# Mutating a two-helix minibinder against a bacterial DUF5067 protein

The starting design is a 63-residue minibinder that lays two helices across its target, a bacterial DUF5067 domain-containing protein.

Target: MSLLVLSTLLSACSTVSGSPASQSAPAPDEVLATSIGTYENRTLLVPDGRLALTALHKGKDYQGKPMFYVLFELTNTTEKTQNIQLMIQSFMEVSQTVHGKAQNLQYAVLTDSPFQDKLDRLADEINPGETIQGAYPYEFINENKPVHFKFRDRLLSLDEPIASEEITITEKSLVR

Starting binder: MDKKIIKILYEALNKIQKANKEIKKEIRKTKDKKDKEDKEILAKLAKFLNKAMNFIIKQIRKQ

Modelled complex:
């Protein structure tokens, strides 16, 4: 019974709260953060870092196809210098549902961008204790459908996401 | 997974990221009209390397 504790907990949650839907909407269920970290106000806080999603913007890729930017603030709280792009990929998994199955969104390739300075940061390193602002570009599969965000700690964390959020990207999603 | 294999995967991640950085630089230098075919090859390679990084991250995370 490798899932003994989890199976028992899921059965109790199903009896009390309807567990199949709770993973897609953690905030409405008053579900507390996992033992590893928290995700509140579009901000992931885990032992290895802090990732705050500051804006979502639509754009066009190098072929004129729809894409979006995730603007972020990232803090490295590990004891080692890290690559920024690798930290983002290890904290955040982004997908859309295609024919009932999750499909991870691909990196969007750009030639020109209003956020080029922030995009350029992905190639940089981030030192222990440093905070930077950057951007990560994703291709839409369908720009009119929700985007699924799953958040985890770094590479050595548990497979289960700490939190997830479903966002339909519009001009008003996170922009102030 | 063996600790030696995990170390190899981390080294691969770093090397792939560095190659991807250079490919993205080349895409930005390429003039749209003259080098469309080259830009498309580089774009496909950049996307493939990003997928490879995600795959390796997932394998390491399963430890």
């Amino acid at each position: 019974m490798s899932l003994l504790v989890l199976s028992t907990l899921l059965s109790a949650c199903s009896t009390v709260s309807g567990s199949p839907a709770s993973q897609s909407a953690p905030a409405p269920d008053e579900v507390l953060a996992t033992s590893i970290g928290t995700y509140e106000n579009r901000t992931l806080l885990v032992p290895d870092g802090r990732l705050a999603l500051t804006a979502l913007h639509k754009g066009k890729d190098y072929q004129g196809k729809p894409m979006f930017y995730v603007l972020f603030e990232l803090t490295n709280t590990t004891e080692k210098t890290q690559n920024i792009q690798l930290m983002i990929q290890s904290f955040m998994e982004v997908s859309q549902t295609v024919h009932g199955k999750a499909q991870n969104l691909q990196y969007a390739v750009l030639t020109d961008s209003p956020f080029q300075d922030k995009l350029d940061r992905l190639a940089d390193e981030i030192n222990p204790g440093e905070t930077i602002q950057g951007a990560y570009p994703y291709e839409f599969i369908n720009e009119n459908k929700p985007v699924h965000f799953k958040f985890r700690d770094r590479l050595l964390s548990l497979d289960e996401p700490i939190a997830s959020e479903e966002i339909t990207i519009t001009e008003k999603s996170l922009v102030r | 997974m063996d600790k030696k294999i995990i170390k190899i995967l981390y080294e691969a991640l770093n090397k792939i990221q560095k190659a991807n950085k250079e490919i993205k630089k080349e895409i930005r230098k390429t003039k749209d009209k003259k080098d469309k075919e080259d830009k498309e090859i580089l774009a496909k390679l950049a996307k493939f390397l990003n997928k490879a990084m995600n795959f390796i991250i997932k394998q390491i995370r399963k430890q």

Helix 1 runs past the target's Asn83, Leu86, Asp120 and Ala123. Helix 2 stretches from the target's Tyr62 and Val109, across Gln85 and Gln89, to the loop around Arg152.

All structures and outcomes here come from structure prediction, with no experimental check. Each trial mutates the template, meaning the best binder so far, and is compared with it.

## Trial 1: Q17N/R28N

The binder's Gln17 rests against target Asn83, while its Arg28 lies along target Gln116 and forms a salt bridge with Asp120. The predicted consequence of Q17N/R28N is greatly weakened binding, so the template stays. No reliable pose emerges. Lost reach or lost charge could be responsible, but the mutations aren't tested separately.

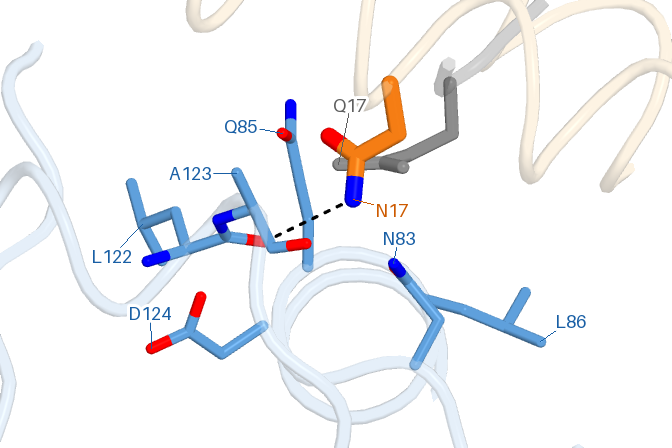
Q17N near Asn83, Leu86 and Ala123, with the old side chain in gray, the new one in orange and target residues in blue. In every panel, a dashed line is a polar contact in that particular model; some don't hold up in repeat predictions, and the text doesn't count them.

## Trial 2: I57V

Ile57 sits against the target's Gln89, Ser90 and Leu155. The I57V variant shows reduced predicted binding and is discarded. Its pose is uncertain, though valine, one carbon smaller, plausibly underfills this spot.

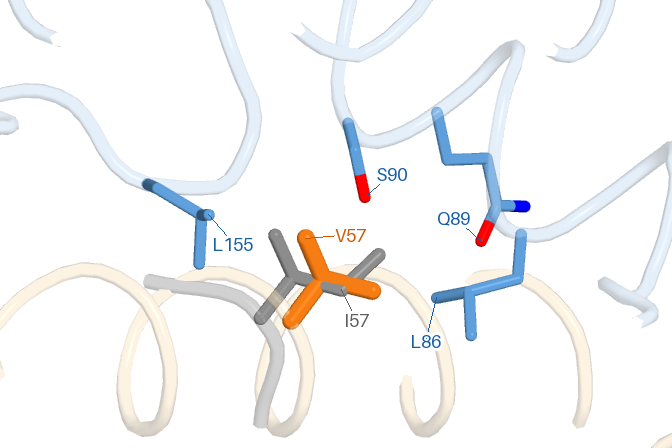
I57V near target Gln89, Ser90 and Leu155.

## Trial 3: Y10E

Tyr10 leans on target Leu155. Y10E is a keeper, predicted to bind better. Glu10 makes no lasting target contact, but hydrogen bonds involving backbone appear between binder Asn50 and target Gln89, and binder Arg61 and target Arg154. The benefit may be indirect, through how the binder settles.

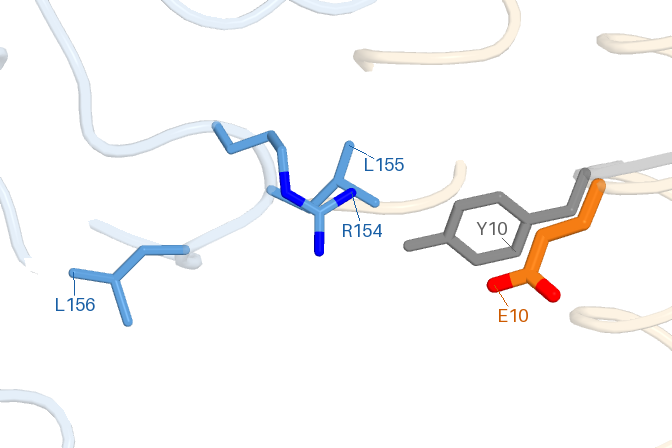
Y10E near target Arg154, Leu155 and Leu156.

## Trial 4: K39F

Lys39 contacts target Tyr62. When K39F is introduced, the modelled complex is tighter, and this becomes the template. Phe39 touches the target's Tyr62, Val109 and Thr111, a largely nonpolar patch that probably suits a ring better than a charged chain. Binder Lys31 also gains a hydrogen bond to Thr111's backbone, although some contacts elsewhere lapse.

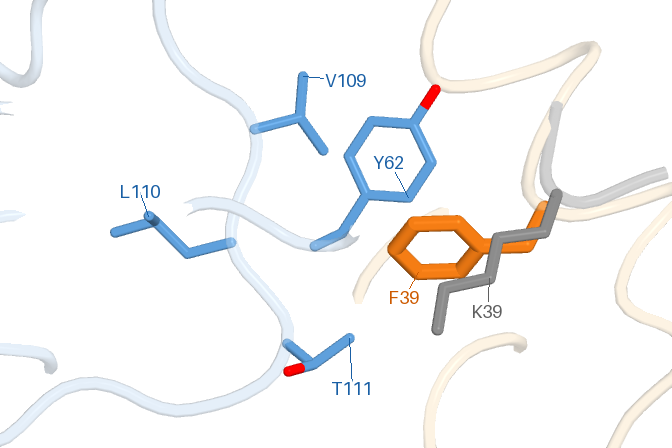
K39F near target Tyr62, Val109 and Thr111.

## Trial 5: N54Q/I57L

Asn54 hydrogen-bonds to target Gln89, and Ile57 touches Gln89 and Ser90. The expected consequence of N54Q/I57L is roughly preserved binding, and the template stands. Gln54 only grazes the target, while Leu57 keeps Gln89 but loses Ser90. Given the valine result, size may matter more than branching at 57.

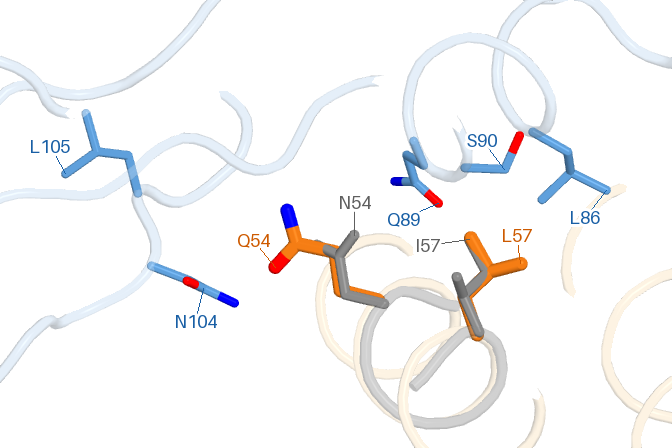
N54Q/I57L near target Gln89, Ser90 and Asn104.

## Trial 6: N50H/K62F

Asn50 hydrogen-bonds with the target's Gln85 and Gln89 and rests on Tyr107. Binder Lys62 just brushes target Ser157. The N50H/K62F variant shows improved predicted binding, and both mutations carry forward.

His50 nestles among the target's Gln89, Gln106, Tyr107 and Tyr136, hydrogen-bonding to Gln89, Tyr136 and the Leu105 backbone. A polar ring seems well suited to amides and tyrosines. Phe62 has no persistent contact in this model, but the pairing prevents crediting histidine alone.

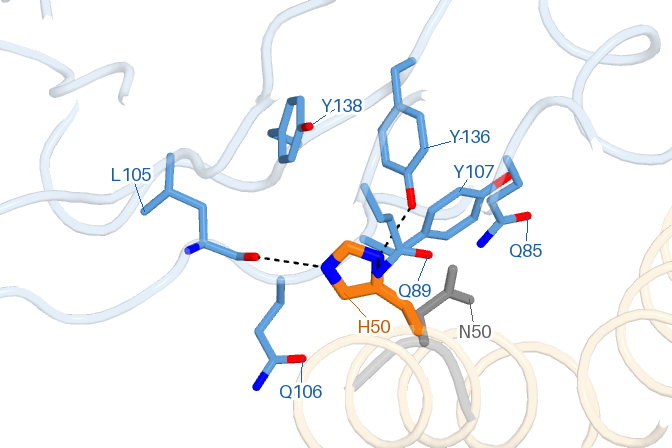
N50H near target Gln89, Gln106, Tyr107 and Tyr136.

## Trial 7: K47R/H50N/M53S

Lys47 touches target Val109 and pairs with Glu139, His50 occupies the site just described, and Met53 covers the target's Gln85, Leu86 and Gln89. K47R/H50N/M53S is dropped, as it is predicted to bind worse. Arg47 keeps lysine's contacts. Asn50 and Ser53 both form hydrogen bonds but cover less surface, so reduced packing is a plausible cause.

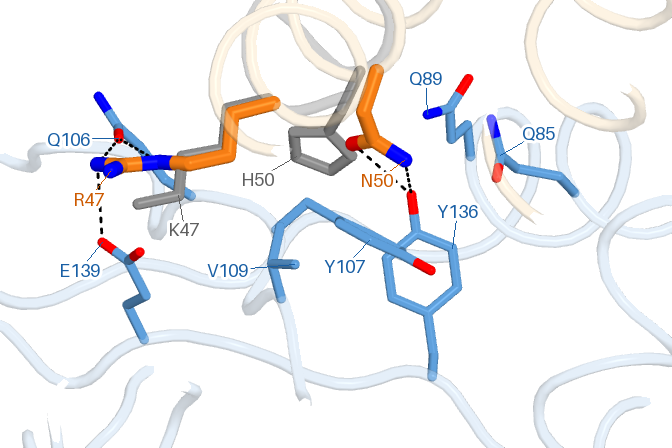
K47R/H50N near target Gln89, Tyr107, Tyr136 and Glu139.

## Trial 8: R28G/K51R

Arg28 contacts the target's Gln116 and Asp120, whereas Lys51 skims Gln106. With R28G/K51R, the modelled complex is weaker, and neither is kept. Arg51 stays marginal and Gly28 loses both contacts. The missing salt bridge is the likelier culprit, and glycine also tends to destabilize helices.

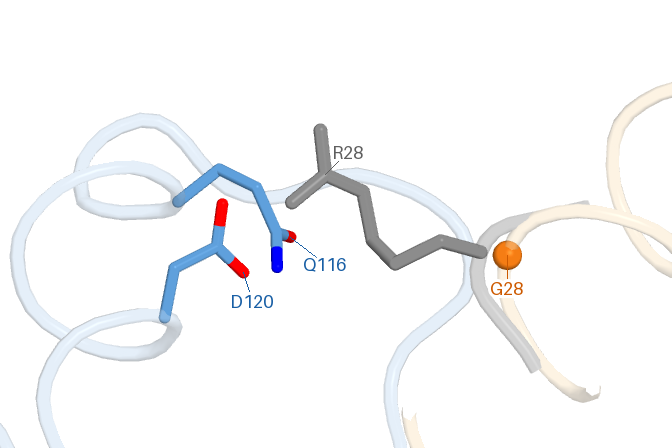
R28G near target Gln116 and Asp120.

## Trial 9: K44E/M53S/R61Y

Lys44 has no regular partner, and Met53 covers the target's Gln85, Leu86 and Gln89. Arg61 hydrogen-bonds to the backbone of target Ser90 but lies against the like-charged Arg152. The predicted consequence of K44E/M53S/R61Y is strengthened binding, giving a new template.

Glu44 grazes target Tyr62, Ser53 hydrogen-bonds to Gln85 and Gln89, and Tyr61 lies against Arg154. Relief of charge repulsion may help, though no mutation is isolated. M53S has now appeared in both a loss and a gain, so its own effect is unclear.

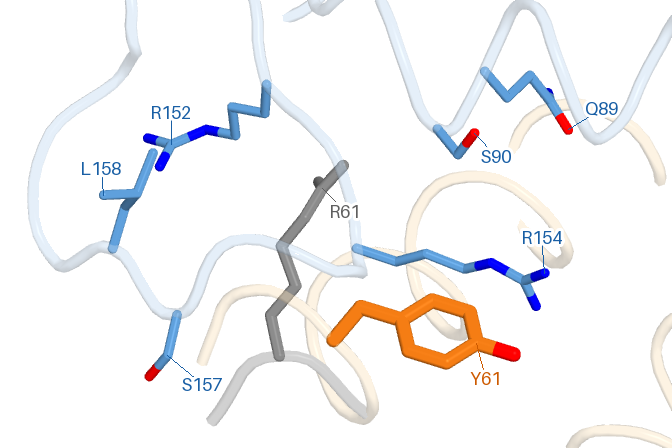
R61Y near target Ser90, Arg152 and Arg154.

## Trial 10: Q17T/K47F/N54L

Gln17 now touches target Leu86 and hydrogen-bonds to Asn83 and the Ala123 backbone. Lys47 contacts the target's Val109 and Glu139, and Asn54 brushes Gln89 and Asn104. The Q17T/K47F/N54L variant shows sharply reduced predicted binding and is rejected.

Thr17 keeps its packing but loses the hydrogen bonds, Phe47 trades its partners for Gln106, and Leu54 rests on Gln89. The added nonpolar contact apparently cannot replace the lost hydrogen bonds and salt bridge.

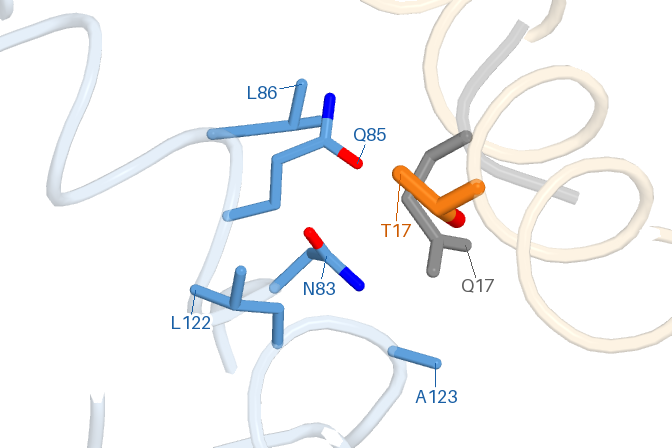
Q17T near target Asn83, Leu86 and Ala123.

## Trial 11: R28K

Arg28 pairs with target Asp120. R28K brings no real gain or loss in predicted binding, so arginine stays. Lys28 keeps the salt bridge. Alongside the asparagine and glycine variants, this suggests that a long, positive side chain is what counts.

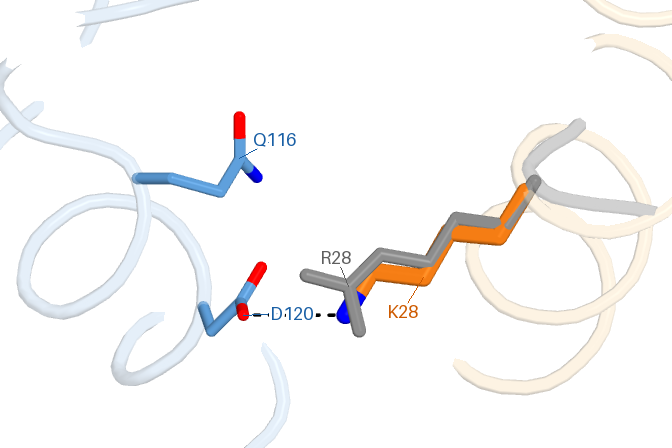
R28K near target Gln116 and Asp120.

## Trial 12: E40G/K58R

Glu40 and Lys58 make only glancing contact with the target's Tyr62 and Glu93, respectively. When E40G/K58R is introduced, the modelled complex is about as tight, and the template is unchanged. Gly40 remains peripheral, while Arg58 forms a salt bridge with Glu93. That bridge may be worth little, or glycine may offset it.

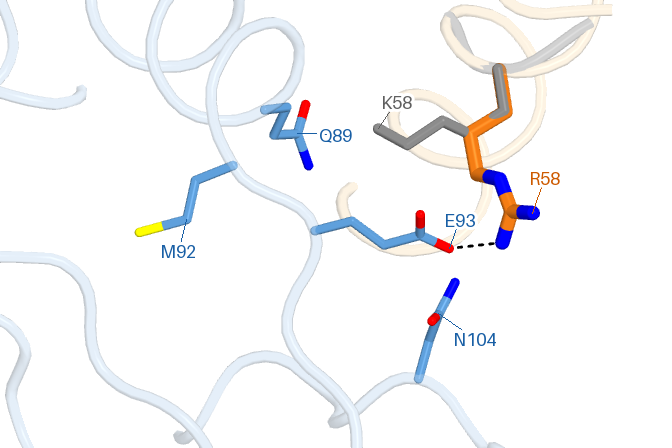
K58R near target Gln89 and Glu93.

## Trial 13: K24R

Lys24 now only skims the target's Tyr107, Leu119 and Asp120. The expected consequence of K24R is essentially preserved binding, and it isn't adopted. Arg24 hydrogen-bonds to Tyr107 and the Leu119 backbone, bonds that may merely replace ones to water.

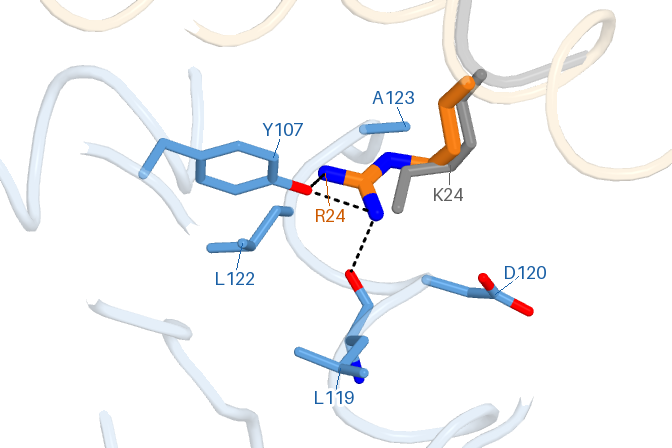
K24R near target Tyr107, Leu119 and Asp120.

## Trial 14: Y61N

Tyr61 lies against target Arg154. The Y61N variant shows reduced predicted binding, so tyrosine stays. Asn61 still touches Arg154, and binder Glu10 gains a salt bridge to it. However, binder Phe62 loses the contacts it has by now made with the target's Ser90, Asp153 and Arg154. The tyrosine ring may help seat its neighbor.

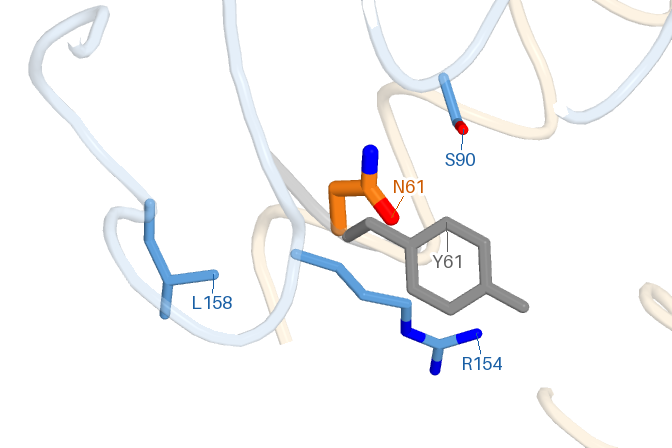
Y61N near target Ser90, Arg154 and Leu158.

## Trial 15: K58R/Q59M

Lys58 brushes target Glu93, and Gln59 has no consistent partner. K58R/Q59M comes out about level in predicted binding and is set aside. Met59 also stays unengaged, while Arg58 again bridges to Glu93. This second neutral result suggests that the bridge adds little.

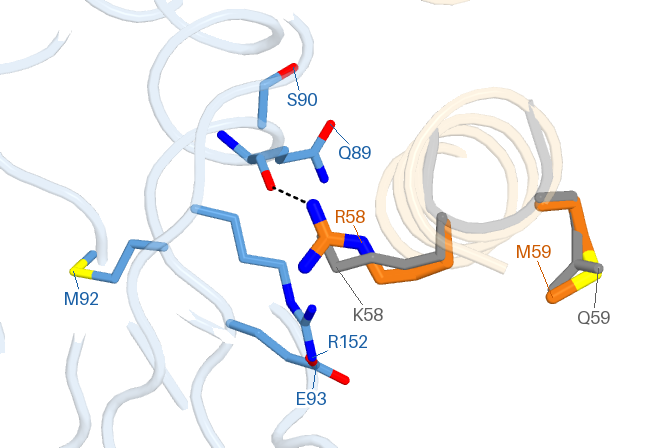
K58R/Q59M near target Gln89, Glu93 and Arg152.

## Trial 16: N14R

Asn14 grazes target Leu86. With N14R, the modelled complex is about as tight as before, so the template holds. Arg14 makes only light contact with the target's Asn83 and Leu86, neither of which offers a charge to pair with.

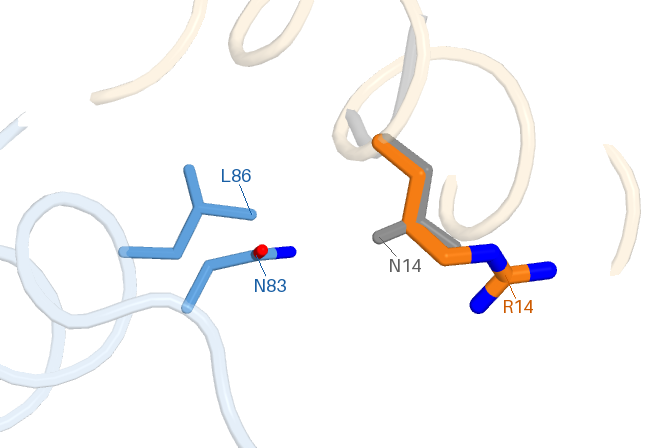
N14R near target Asn83 and Leu86.

## Trial 17: F62M

Binder Phe62 sits against the target's Ser90, Arg152, Asp153 and Arg154. The predicted consequence of F62M is weakened binding, so phenylalanine stays. Met62 retains only Arg152. A flat ring probably covers this loop better than a flexible chain, and aromatics interact favorably with arginine.

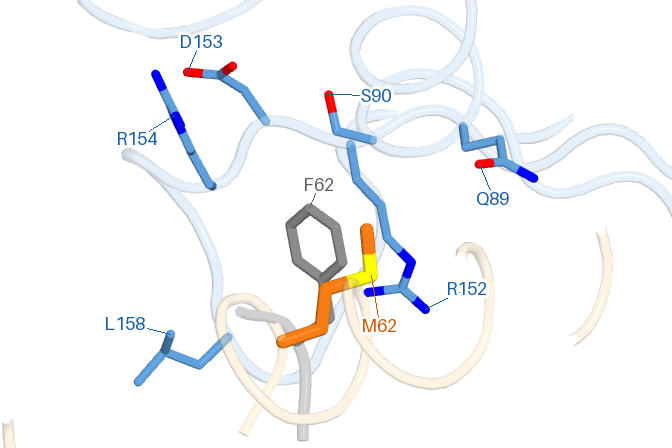
F62M near target Ser90, Arg152, Asp153 and Arg154.

## The resulting design

The best design overall is the template from trial 9, carrying Y10E/K39F/K44E/N50H/M53S/R61Y/K62F. It is predicted to bind far better than the start, with a confidently modelled interface.

Final binder: MDKKIIKILEEALNKIQKANKEIKKEIRKTKDKKDKEDFEILAELAKFLHKASNFIIKQIYFQ

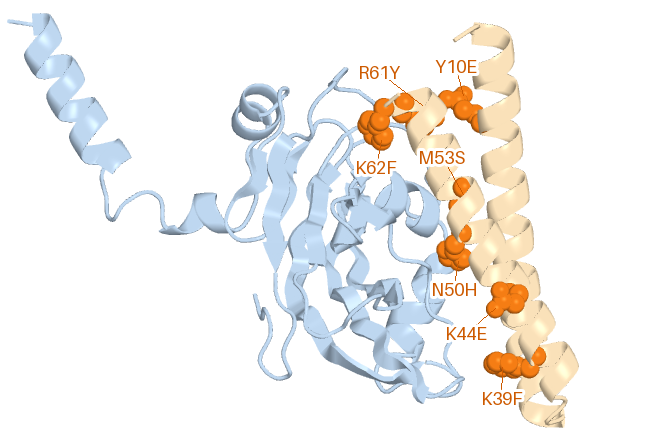
The whole final complex, with the target in pale blue, the binder in pale orange and side chains that differ from the start as orange spheres.

## What this target wants from a binder

The predictions favor aromatic rings at both ends of helix 2's contact surface: Phe39 on the target's Tyr62/Val109/Thr111 patch, and Tyr61 and Phe62 against its Arg152–Arg154 loop. Single mutations support each of these.

In the middle, they favor side chains that both pack and hydrogen-bond, with binder Gln17 by target Asn83 and Ala123, and binder His50 among target Gln89, Tyr107 and Tyr136. Binder Ser53 adds bonds to target Gln85 and Gln89. The favored charges are arginine or lysine at 28 for target Asp120, and a positive residue at 47 for Glu139. The case for these residues rests mostly on combined mutations. Position 57 appears to need a hydrophobe the size of isoleucine or leucine, while at 10 a noncontacting glutamate is favored over tyrosine.

The predictions argue against shortening 17 or 57, removing the charge at 28 or 47, and giving up the rings at 61 and 62. A positive charge beside target Arg152 may also be unhelpful. Arginine at 14, 24 or 58 brings no clear predicted benefit, even where it makes new bonds.